# Nanobody variants against a DeoR family transcriptional regulator

The target was a DeoR family transcriptional regulator from Paenibacillaceae, possibly a single domain of it. Its site combined a patch of β-strands with a neighboring loop bearing a phenylalanine.

Target sequence: MSRILISSVTSSPTPQAGQSSRSSGNFSTDTLPANTINFQWEITPFGGDDPNSISFIVAQDVSGGSDPTIFKGVVNGKYTDVYQNRSLYIANPNGATANFVVSVYAITR

Starting nanobody: EVQLVESGGGLVQPGRSLTLSCAASGFTLDGTGMGWYRQAPGKQRELVAAIIHDQTLDADSVKGRFTISRDNAKNSIYLQMNSLRPEDTALYYCARRDYDSTNGGTTYWGQGTQVTVSS

Modelled complex:
């Protein structure tokens, strides 16, 4: 197996001003390498936080209505199923005191 | 062996610019979280700016004035410091954060380069 970076995004430690849950801009998982079987999520905190103490939700930015939750309880190093979408974001982070980067990798066979 | 060597510090007047450089060896910068930190006398070391992949962060105190960048071909990161102020006076460190989901992070530090902003 190998892994290939799909996307990365910076998240605030709490929801952005005026937002109920959103802590990042949108990122895309729409285009994947051939033979992608899973995602792996990594957290890079730059303010002294322990990456293993941070968790977050991945949500989908939809027109109208409530944005669906795609993955819950995402922690550093977690593997998830594949989900292709152009407009995902980080929501409701917990355990962070400063901004952090989330990177999502395609795991390929 | 991981080594980080900072350069480019010096004495400058307020309002001027400096560019700091950090040459890395013993590892490839691509995919590695890197940052610039600073420590003034009597103060705690603080994050100034950081970079991983195409994402950058900066401290509120330097927002709009300092820019971190990376050159993978030279295995180096840089800090462009504009509109320098006396409160930017500090020892500036390049750092690598080695994040491991099982062991937390390990930080590799350079020796630092002094920046002094004074009339």
């Amino acid at each position: 197996m190998s892994r290939i970076l799909i996307s990365s995004v910076t998240s605030s430690p709490t929801p952005q001003a005026g937002q109920s849950s959103r802590s990042s801009g949108n990122f895309s998982t729409d285009t994947l390498p051939a033979n992608t079987i899973n995602f792996q999520w990594e957290i890079t905190p730059f303010g002294g936080d322990d990456p293993n103490s941070i968790s977050f939700i991945v949500a989908q930015d939809v027109s109208g209505g409530s944005d669906p939750t795609i993955f819950k309880g995402v922690v550093n190093g977690k593997y998830t199923d594949v989900y292709q979408n152009r407009s995902l974001y980080i929501a409701n982070p917990n355990g962070a005191t400063a901004n952090f980067v989330v990177s999502v990798y395609a795991i390929t066979r | 062996e991981v080594q980080l060597v900072e350069s480019g510090g010096g004495l400058v007047q307020p309002g001027r610019s400096l560019t700091l450089s950090c040459a890395a060896s013993g590892f490839t910068l691509d995919g590695t979280g890197m940052g610039w930190y600073r420590q003034a006398p009597g103060k705690q070391r603080e994050l100034v700016a950081a970079i991983i992949h195409d994402q950058t962060l900066d401290a509120d105190s330097v927002k709009g004035r300092f820019t971190i960048s990376r050159d993978n071909a030279k295995n180096s990161i840089y800090l462009q410091m504009n509109s320098l102020r006396p409160e930017d006076t500090a020892l500036y460190y390049c750092a690598r954060r080695d994040y491991d989901s099982t062991n937390g992070g390990t930080t590799y530090w350079g020796q630092g380069t002094q920046v002094t902003v004074s009339s």

All structures and binding effects described here were computed, not measured. Residues are numbered sequentially along each chain, without an antibody numbering scheme. Each variant was made from and compared with the template, meaning the best design up to that point.

## I52Q

Ile52, in the binder's CDR2, packed against target Thr44, Phe46 and Val101. With glutamine in its place, the variant underperformed in silico. No reliable pose emerged, but a polar amide was probably a poor match for this largely nonpolar patch.

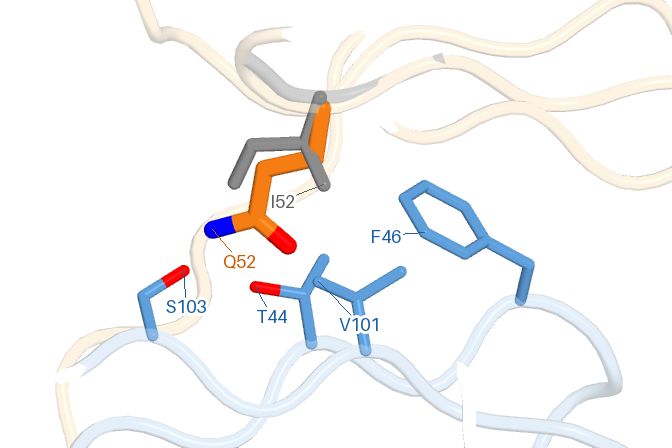
I52Q overlaid on the template's pose, with the old side chain gray, the new one orange, and target Thr44, Phe46, Val101 and Ser103 blue. Only one of the repeated predictions is pictured each time, with dashes for its possible hydrogen bonds; the text follows the consensus of the predictions, so the two can differ.

## H53V

Valine replaced binder His53, which lay against target Leu5 and Ser8 and hydrogen-bonded to Ser103 and Tyr105. The model judged this variant less likely to bind and could not place it with confidence. Valine is shorter and has no polar side-chain atoms, so it presumably forfeited both bonds.

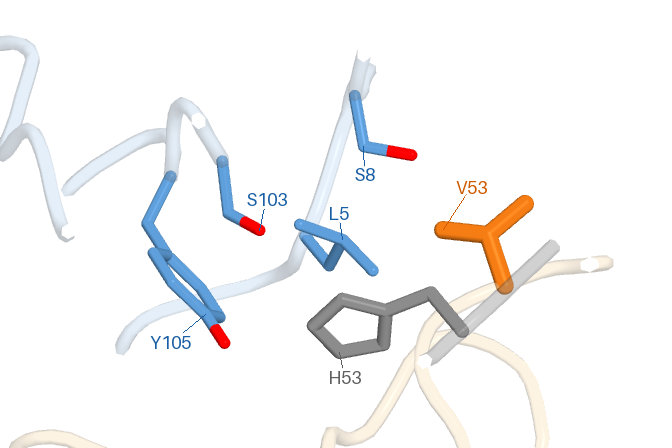
H53V beside target Leu5, Ser8, Ser103 and Tyr105.

## A50I and I52D

Binder Ala50 and Ile52 both touched target Phe46, with Ile52 also reaching Thr44 and Val101. Changing them to isoleucine and aspartate gave what was expected to be a weaker binder. Its pose was uncertain, and either crowding at position 50 or a buried charge at 52 could have been responsible.

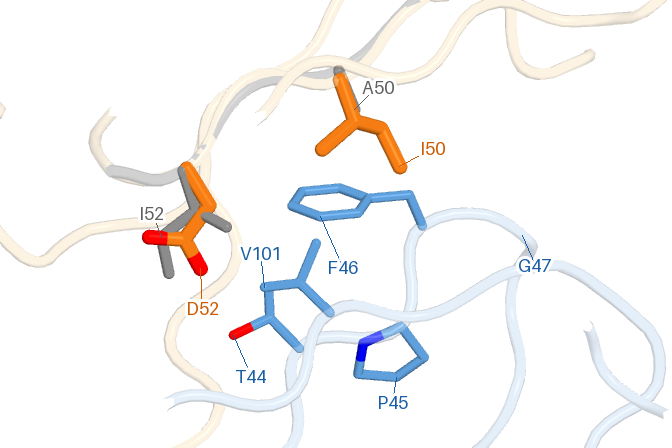
A50I and I52D on the template's pose, with target Thr44, Phe46 and Val101.

## S101N and T102Q

In CDR3, Ser101 touched target Asn76 and made a backbone hydrogen bond to target Asn52, while binder Thr102 had no consistent partner. Asparagine and glutamine at these positions left predicted binding about the same, and the template was kept. Neither new residue held a contact, and binder Tyr99 lost its bond to the backbone of target Pro45, suggesting that these interactions mattered little in this template.

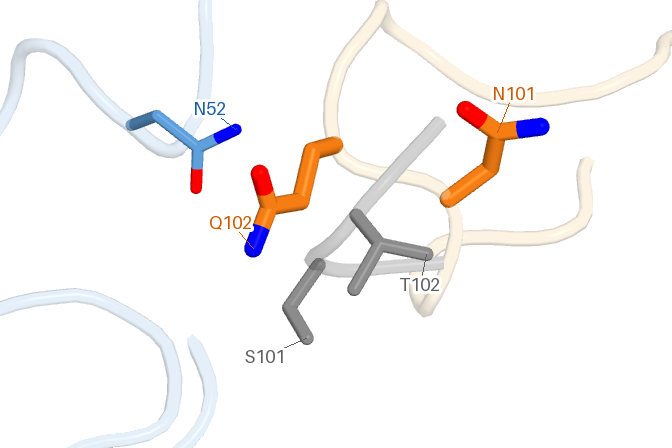
S101N and T102Q near target Asn52, with the template laid onto the variant's pose.

## H53N

Binder His53, the hydrogen-bond partner of target Ser103 and Tyr105, was next changed to asparagine. The variant underperformed in silico and had no well-defined pose. Taken with the valine result, this suggested that neither polarity nor nonpolar bulk alone could replace the reach and shape of the imidazole ring.

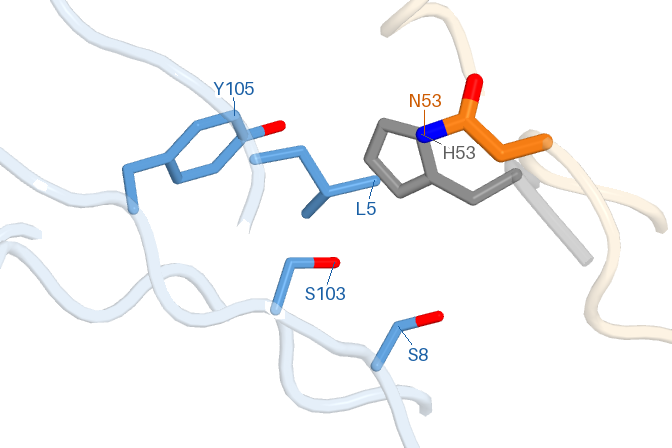
H53N on the template's pose, with target Leu5, Ser8, Ser103 and Tyr105.

## D54G

Glycine removed the side chain of binder Asp54, a residue that hydrogen-bonded to target Ser8. Binding became less likely, by the model, and no dependable complex was obtained. Losing the bond may have mattered, as may the extra flexibility that glycine brought to CDR2.

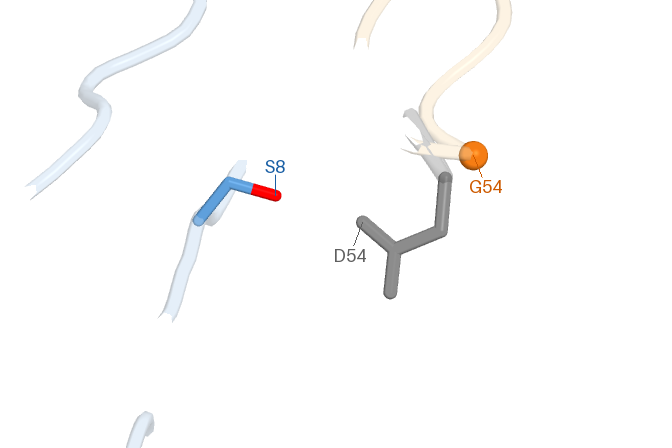
D54G next to target Ser8.

## G33A

Gly33, in CDR1, only grazed target Thr44, and alanine added a single methyl group to it. This variant outperformed the template by a wide margin in silico and took its place. Ala33 still only brushed Thr44, so its contacts did not explain the gain. It may have steadied the binder's backbone or improved packing between the loops.

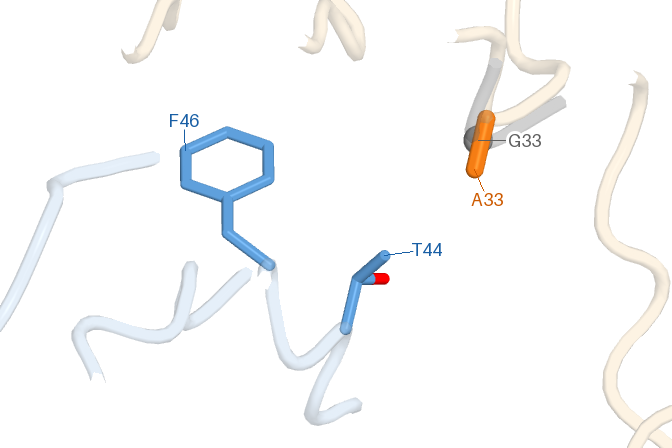
G33A with target Thr44 and Phe46.

## Q55I

Isoleucine replaced binder Gln55, which packed against target Ser8, Val9 and Val101 and hydrogen-bonded to the Ser8 and Thr10 backbones and the Thr10 side chain. The result was expected to be a much weaker binder. It could not be placed reliably, plausibly because a hydrocarbon side chain left the strand's polar groups without a partner.

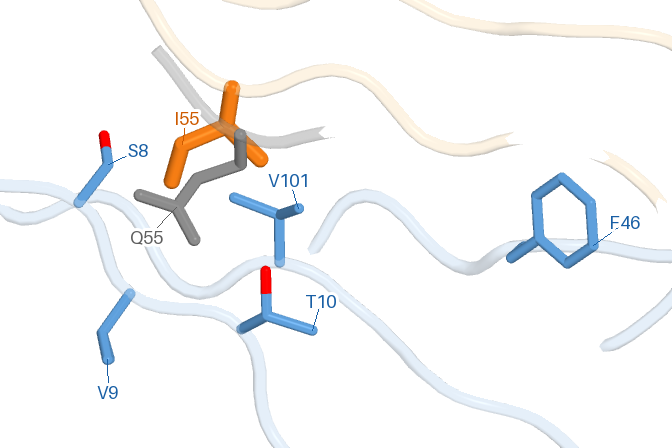
Q55I among target Ser8, Val9, Thr10 and Val101.

## Y99S

In the current template, binder Tyr99 rested against target Pro51 and Asn76 and hydrogen-bonded to the latter. Serine here made the nanobody less likely to bind, by the model. Ser99 merely skimmed target Glu42, although binder Leu57 gained a contact with target Thr10. The small hydroxyl side chain probably could not make up for the ring's packing surface.

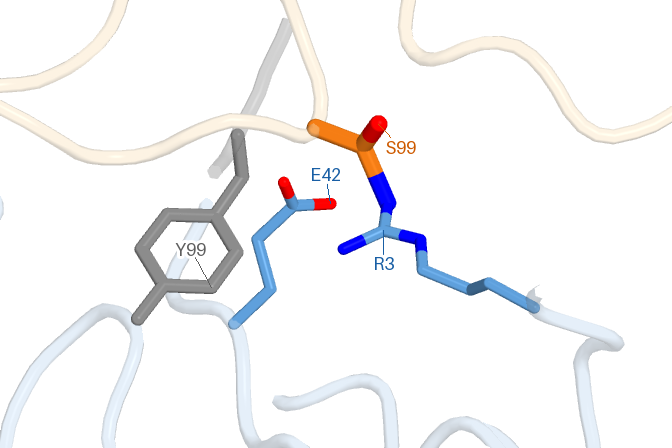
Y99S with target Arg3 and Glu42, the template superimposed on the variant's pose.

## Q55Y

Binder Gln55, with its hydrogen bonds to target Ser8 and Thr10, was this time exchanged for tyrosine. In silico, the variant underperformed severely, and its placement was unresolved. Tyrosine can form hydrogen bonds, but its ring was probably too bulky to present the hydroxyl to the strand.

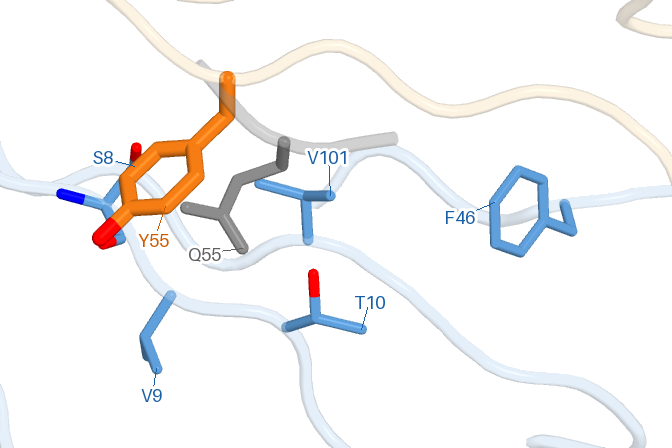
Q55Y beside target Ser8, Val9, Thr10 and Val101.

## Q55T

Threonine offered a shorter, branched alternative to binder Gln55 along target Ser8, Val9 and Thr10. The variant was expected to be a stronger binder and became the template.

Thr55 hydrogen-bonded to target Ser8 and kept the packing against Ser8, Val9 and Val101, though not the bonds to Thr10. Elsewhere, binder Ala33 now packed against target Phe46, binder Tyr37 bonded to that residue's backbone, and binder His53 leaned on target Tyr105. Binder Asp54 lost its bond to Ser8. A compact polar side chain may have let the surfaces settle together while still satisfying the strand, a combination that neither isoleucine nor tyrosine offered.

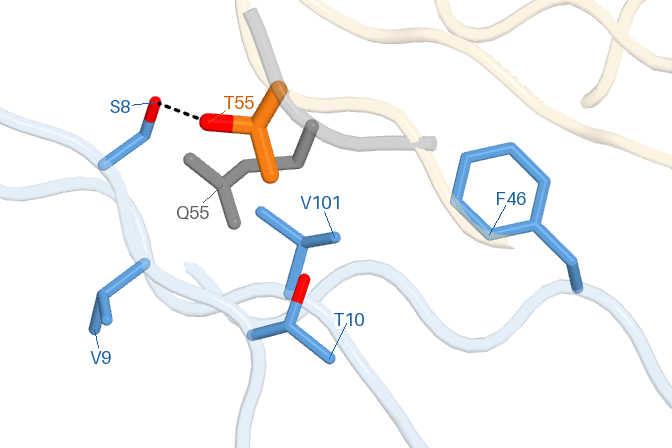
Q55T with target Ser8, Val9, Thr10, Phe46 and Val101.

## D100R and N103S

Binder Asp100 and Asn103, neither in sustained contact with the target, became arginine and serine. Together the substitutions outperformed the template in silico, and both were carried forward. The new residues made no lasting contacts either, leaving the gain unexplained. A change in CDR3 charge or conformation was possible, but neither substitution could be credited alone.

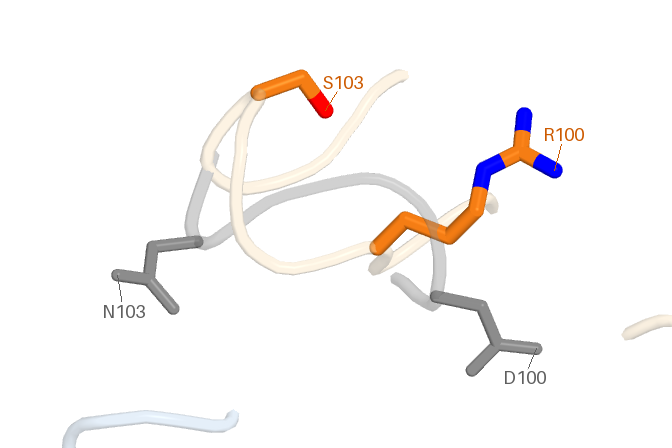
D100R and N103S, with the template laid onto the variant's pose and no target residue near enough to draw.

## L57Y

Binder Leu57 nestled among target Thr10, Phe46 and Asn99. Tyrosine in this spot made binding far less likely, by the model. There was no trustworthy pose to inspect, but the longer, rigid ring probably overfilled a space that accommodated leucine.

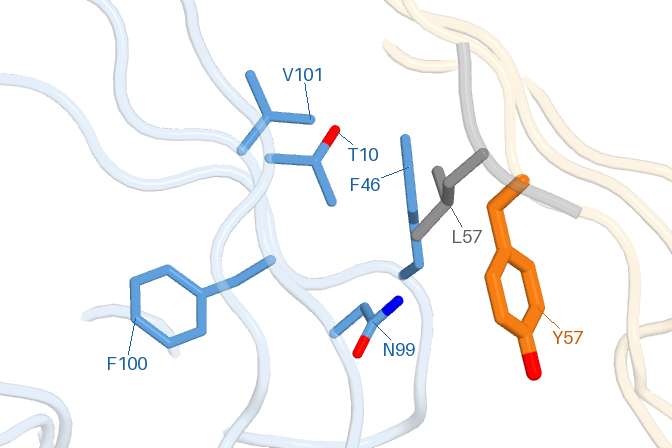
L57Y among target Thr10, Phe46, Asn99 and Val101.

## I52F and L57M

Phenylalanine replaced binder Ile52, which touched target Thr44, Phe46 and Val101, and methionine replaced binder Leu57, which touched target Thr10, Phe46 and Asn99. A much weaker binder was expected, and no convincing complex formed in the prediction. Both substitutions preserved hydrophobicity, so shape was the likelier problem, although their effects could not be separated.

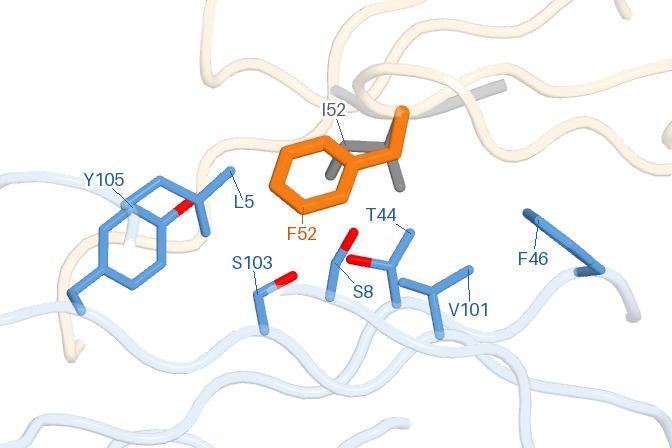
I52F with surrounding target residues, including Thr44, Phe46 and Val101.

## Y99D

By this stage, binder Tyr99 lay against target Thr44, Pro45 and Pro51 and hydrogen-bonded to the Pro45 backbone. The aspartate variant greatly underperformed in silico, with no settled pose. Like serine, aspartate lacked a ring to lay against the prolines, and its charge may also have been unwelcome near backbone carbonyls.

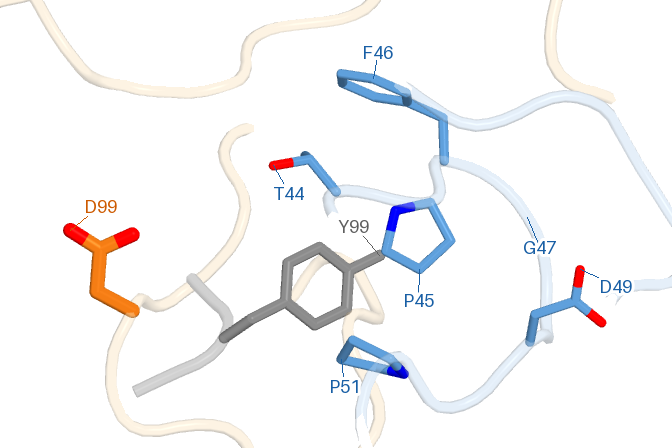
Y99D on the template's pose, with target Thr44, Pro45, Asp49 and Pro51.

## I51P

Proline was substituted for binder Ile51, which made only glancing contact with target Phe46. By the model, this variant was far less likely to bind, and its position on the target was uncertain. So marginal a contact hardly accounted for the result. Proline, with its constrained backbone and missing amide hydrogen, more probably distorted the start of CDR2.

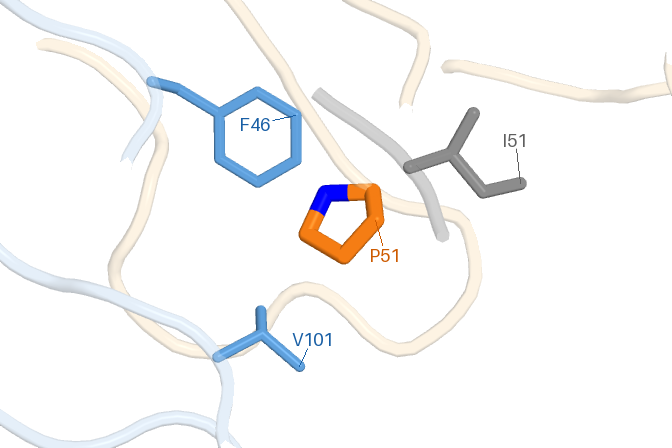
I51P on the template's pose, near target Phe46 and Val101.

## R97I

Arg97, in CDR3, packed against target Phe46 and hydrogen-bonded to the backbones of Phe46 and Gly47. With isoleucine there, the nanobody was expected to be a far weaker binder. Ile97 retained the packing but neither bond. Binder Leu57 also lost touch with target Thr10, and binder Tyr99 lost its bond to target Pro45, suggesting that arginine's grip on the loop helped align the wider interface.

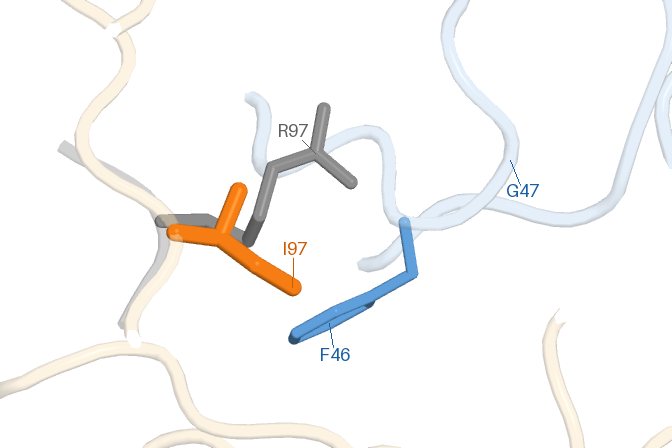
R97I beside target Phe46 and Gly47.

## M34Y and R97W

Binder Met34, which scarcely reached target Phe46, became tyrosine, while binder Arg97, bonded to the backbone of target Phe46 and Gly47, became tryptophan. The pair underperformed heavily in silico and yielded no credible pose. Tryptophan probably could not reproduce arginine's bonds, and tyrosine may have disturbed the nanobody's core, but the cost could not be assigned to either one.

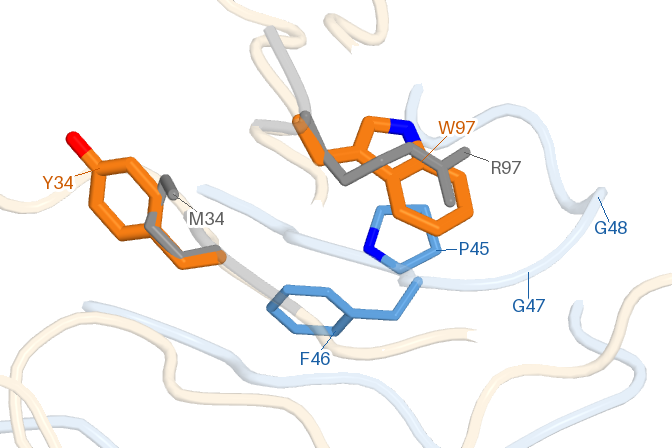
M34Y and R97W on the template's pose, with target Pro45, Phe46, Gly47 and Gly48.

## A50V

Binder Ala50 sat directly against target Phe46, and valine enlarged it by two methyl groups. The model rated the variant much less likely to bind. Val50 still touched Phe46, but the pose shifted. Binder Ala33 and Ile52 lost their packing against that residue, and binder Tyr37 lost its bond to the Phe46 backbone. New contacts from binder Leu57 to target Val101 and binder Ala59 to target Phe46 apparently did not compensate. The extra bulk likely pushed the ring out of its seat, a reading also consistent with the variant containing A50I.

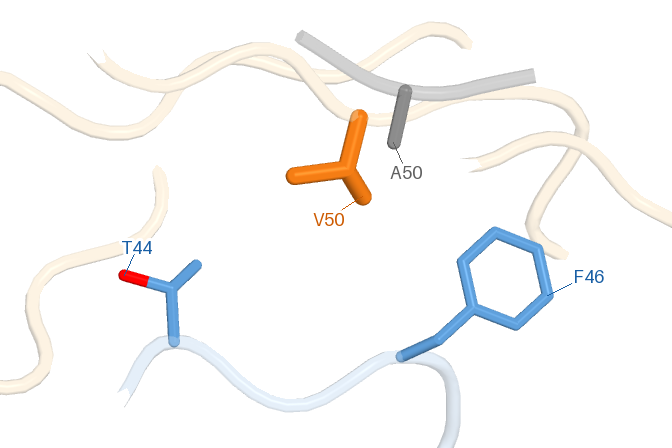
A50V with target Thr44 and Phe46.

## What this target wants from a binder

The best design carried G33A, Q55T, D100R and N103S. It far outperformed the starting nanobody in silico, and its interface was predicted with confidence.

Final nanobody: EVQLVESGGGLVQPGRSLTLSCAASGFTLDGTAMGWYRQAPGKQRELVAAIIHDTTLDADSVKGRFTISRDNAKNSIYLQMNSLRPEDTALYYCARRDYRSTSGGTTYWGQGTQVTVSS

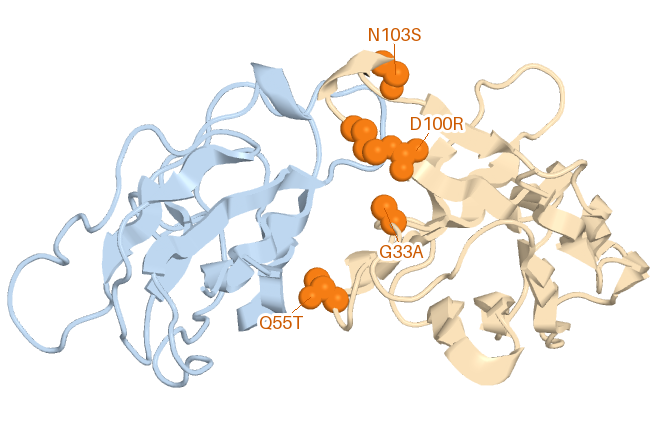
The whole final complex, with the target pale blue, the binder pale orange and the side chains that differ from the start as orange spheres.

The predictions favored a close-fitting pocket around target Phe46, lined by binder Ala33, Tyr37, Leu47, Ala50, Ile52, Leu57 and Arg97. Alanine was preferred to glycine at 33 and to valine at 50, while branched aliphatic side chains suited 52 and 57. The same target loop offered backbone hydrogen bonds, taken up by binder Tyr37, Arg97 and Tyr99. Arginine's polar tip appeared important at 97, as did an aromatic ring at 99 against target Pro45 and Pro51.

Along the strands, the model favored polar side chains of matching size: binder His53 against target Leu5 and Tyr105, and a compact Thr55 bonded to target Ser8, with the backbone of binder Thr56 bonding to target Thr10. It also preferred binder Arg100 and Ser103 as a pair, for reasons the contacts did not reveal.

In the binder, the predictions argued against added bulk around the pocket, polar residues at 52, nonpolar or large residues at 55, and short polar ones at 99. They also disfavored proline at 51 and glycine at 54, either of which might unsettle the CDR2 loop that carried much of this interface.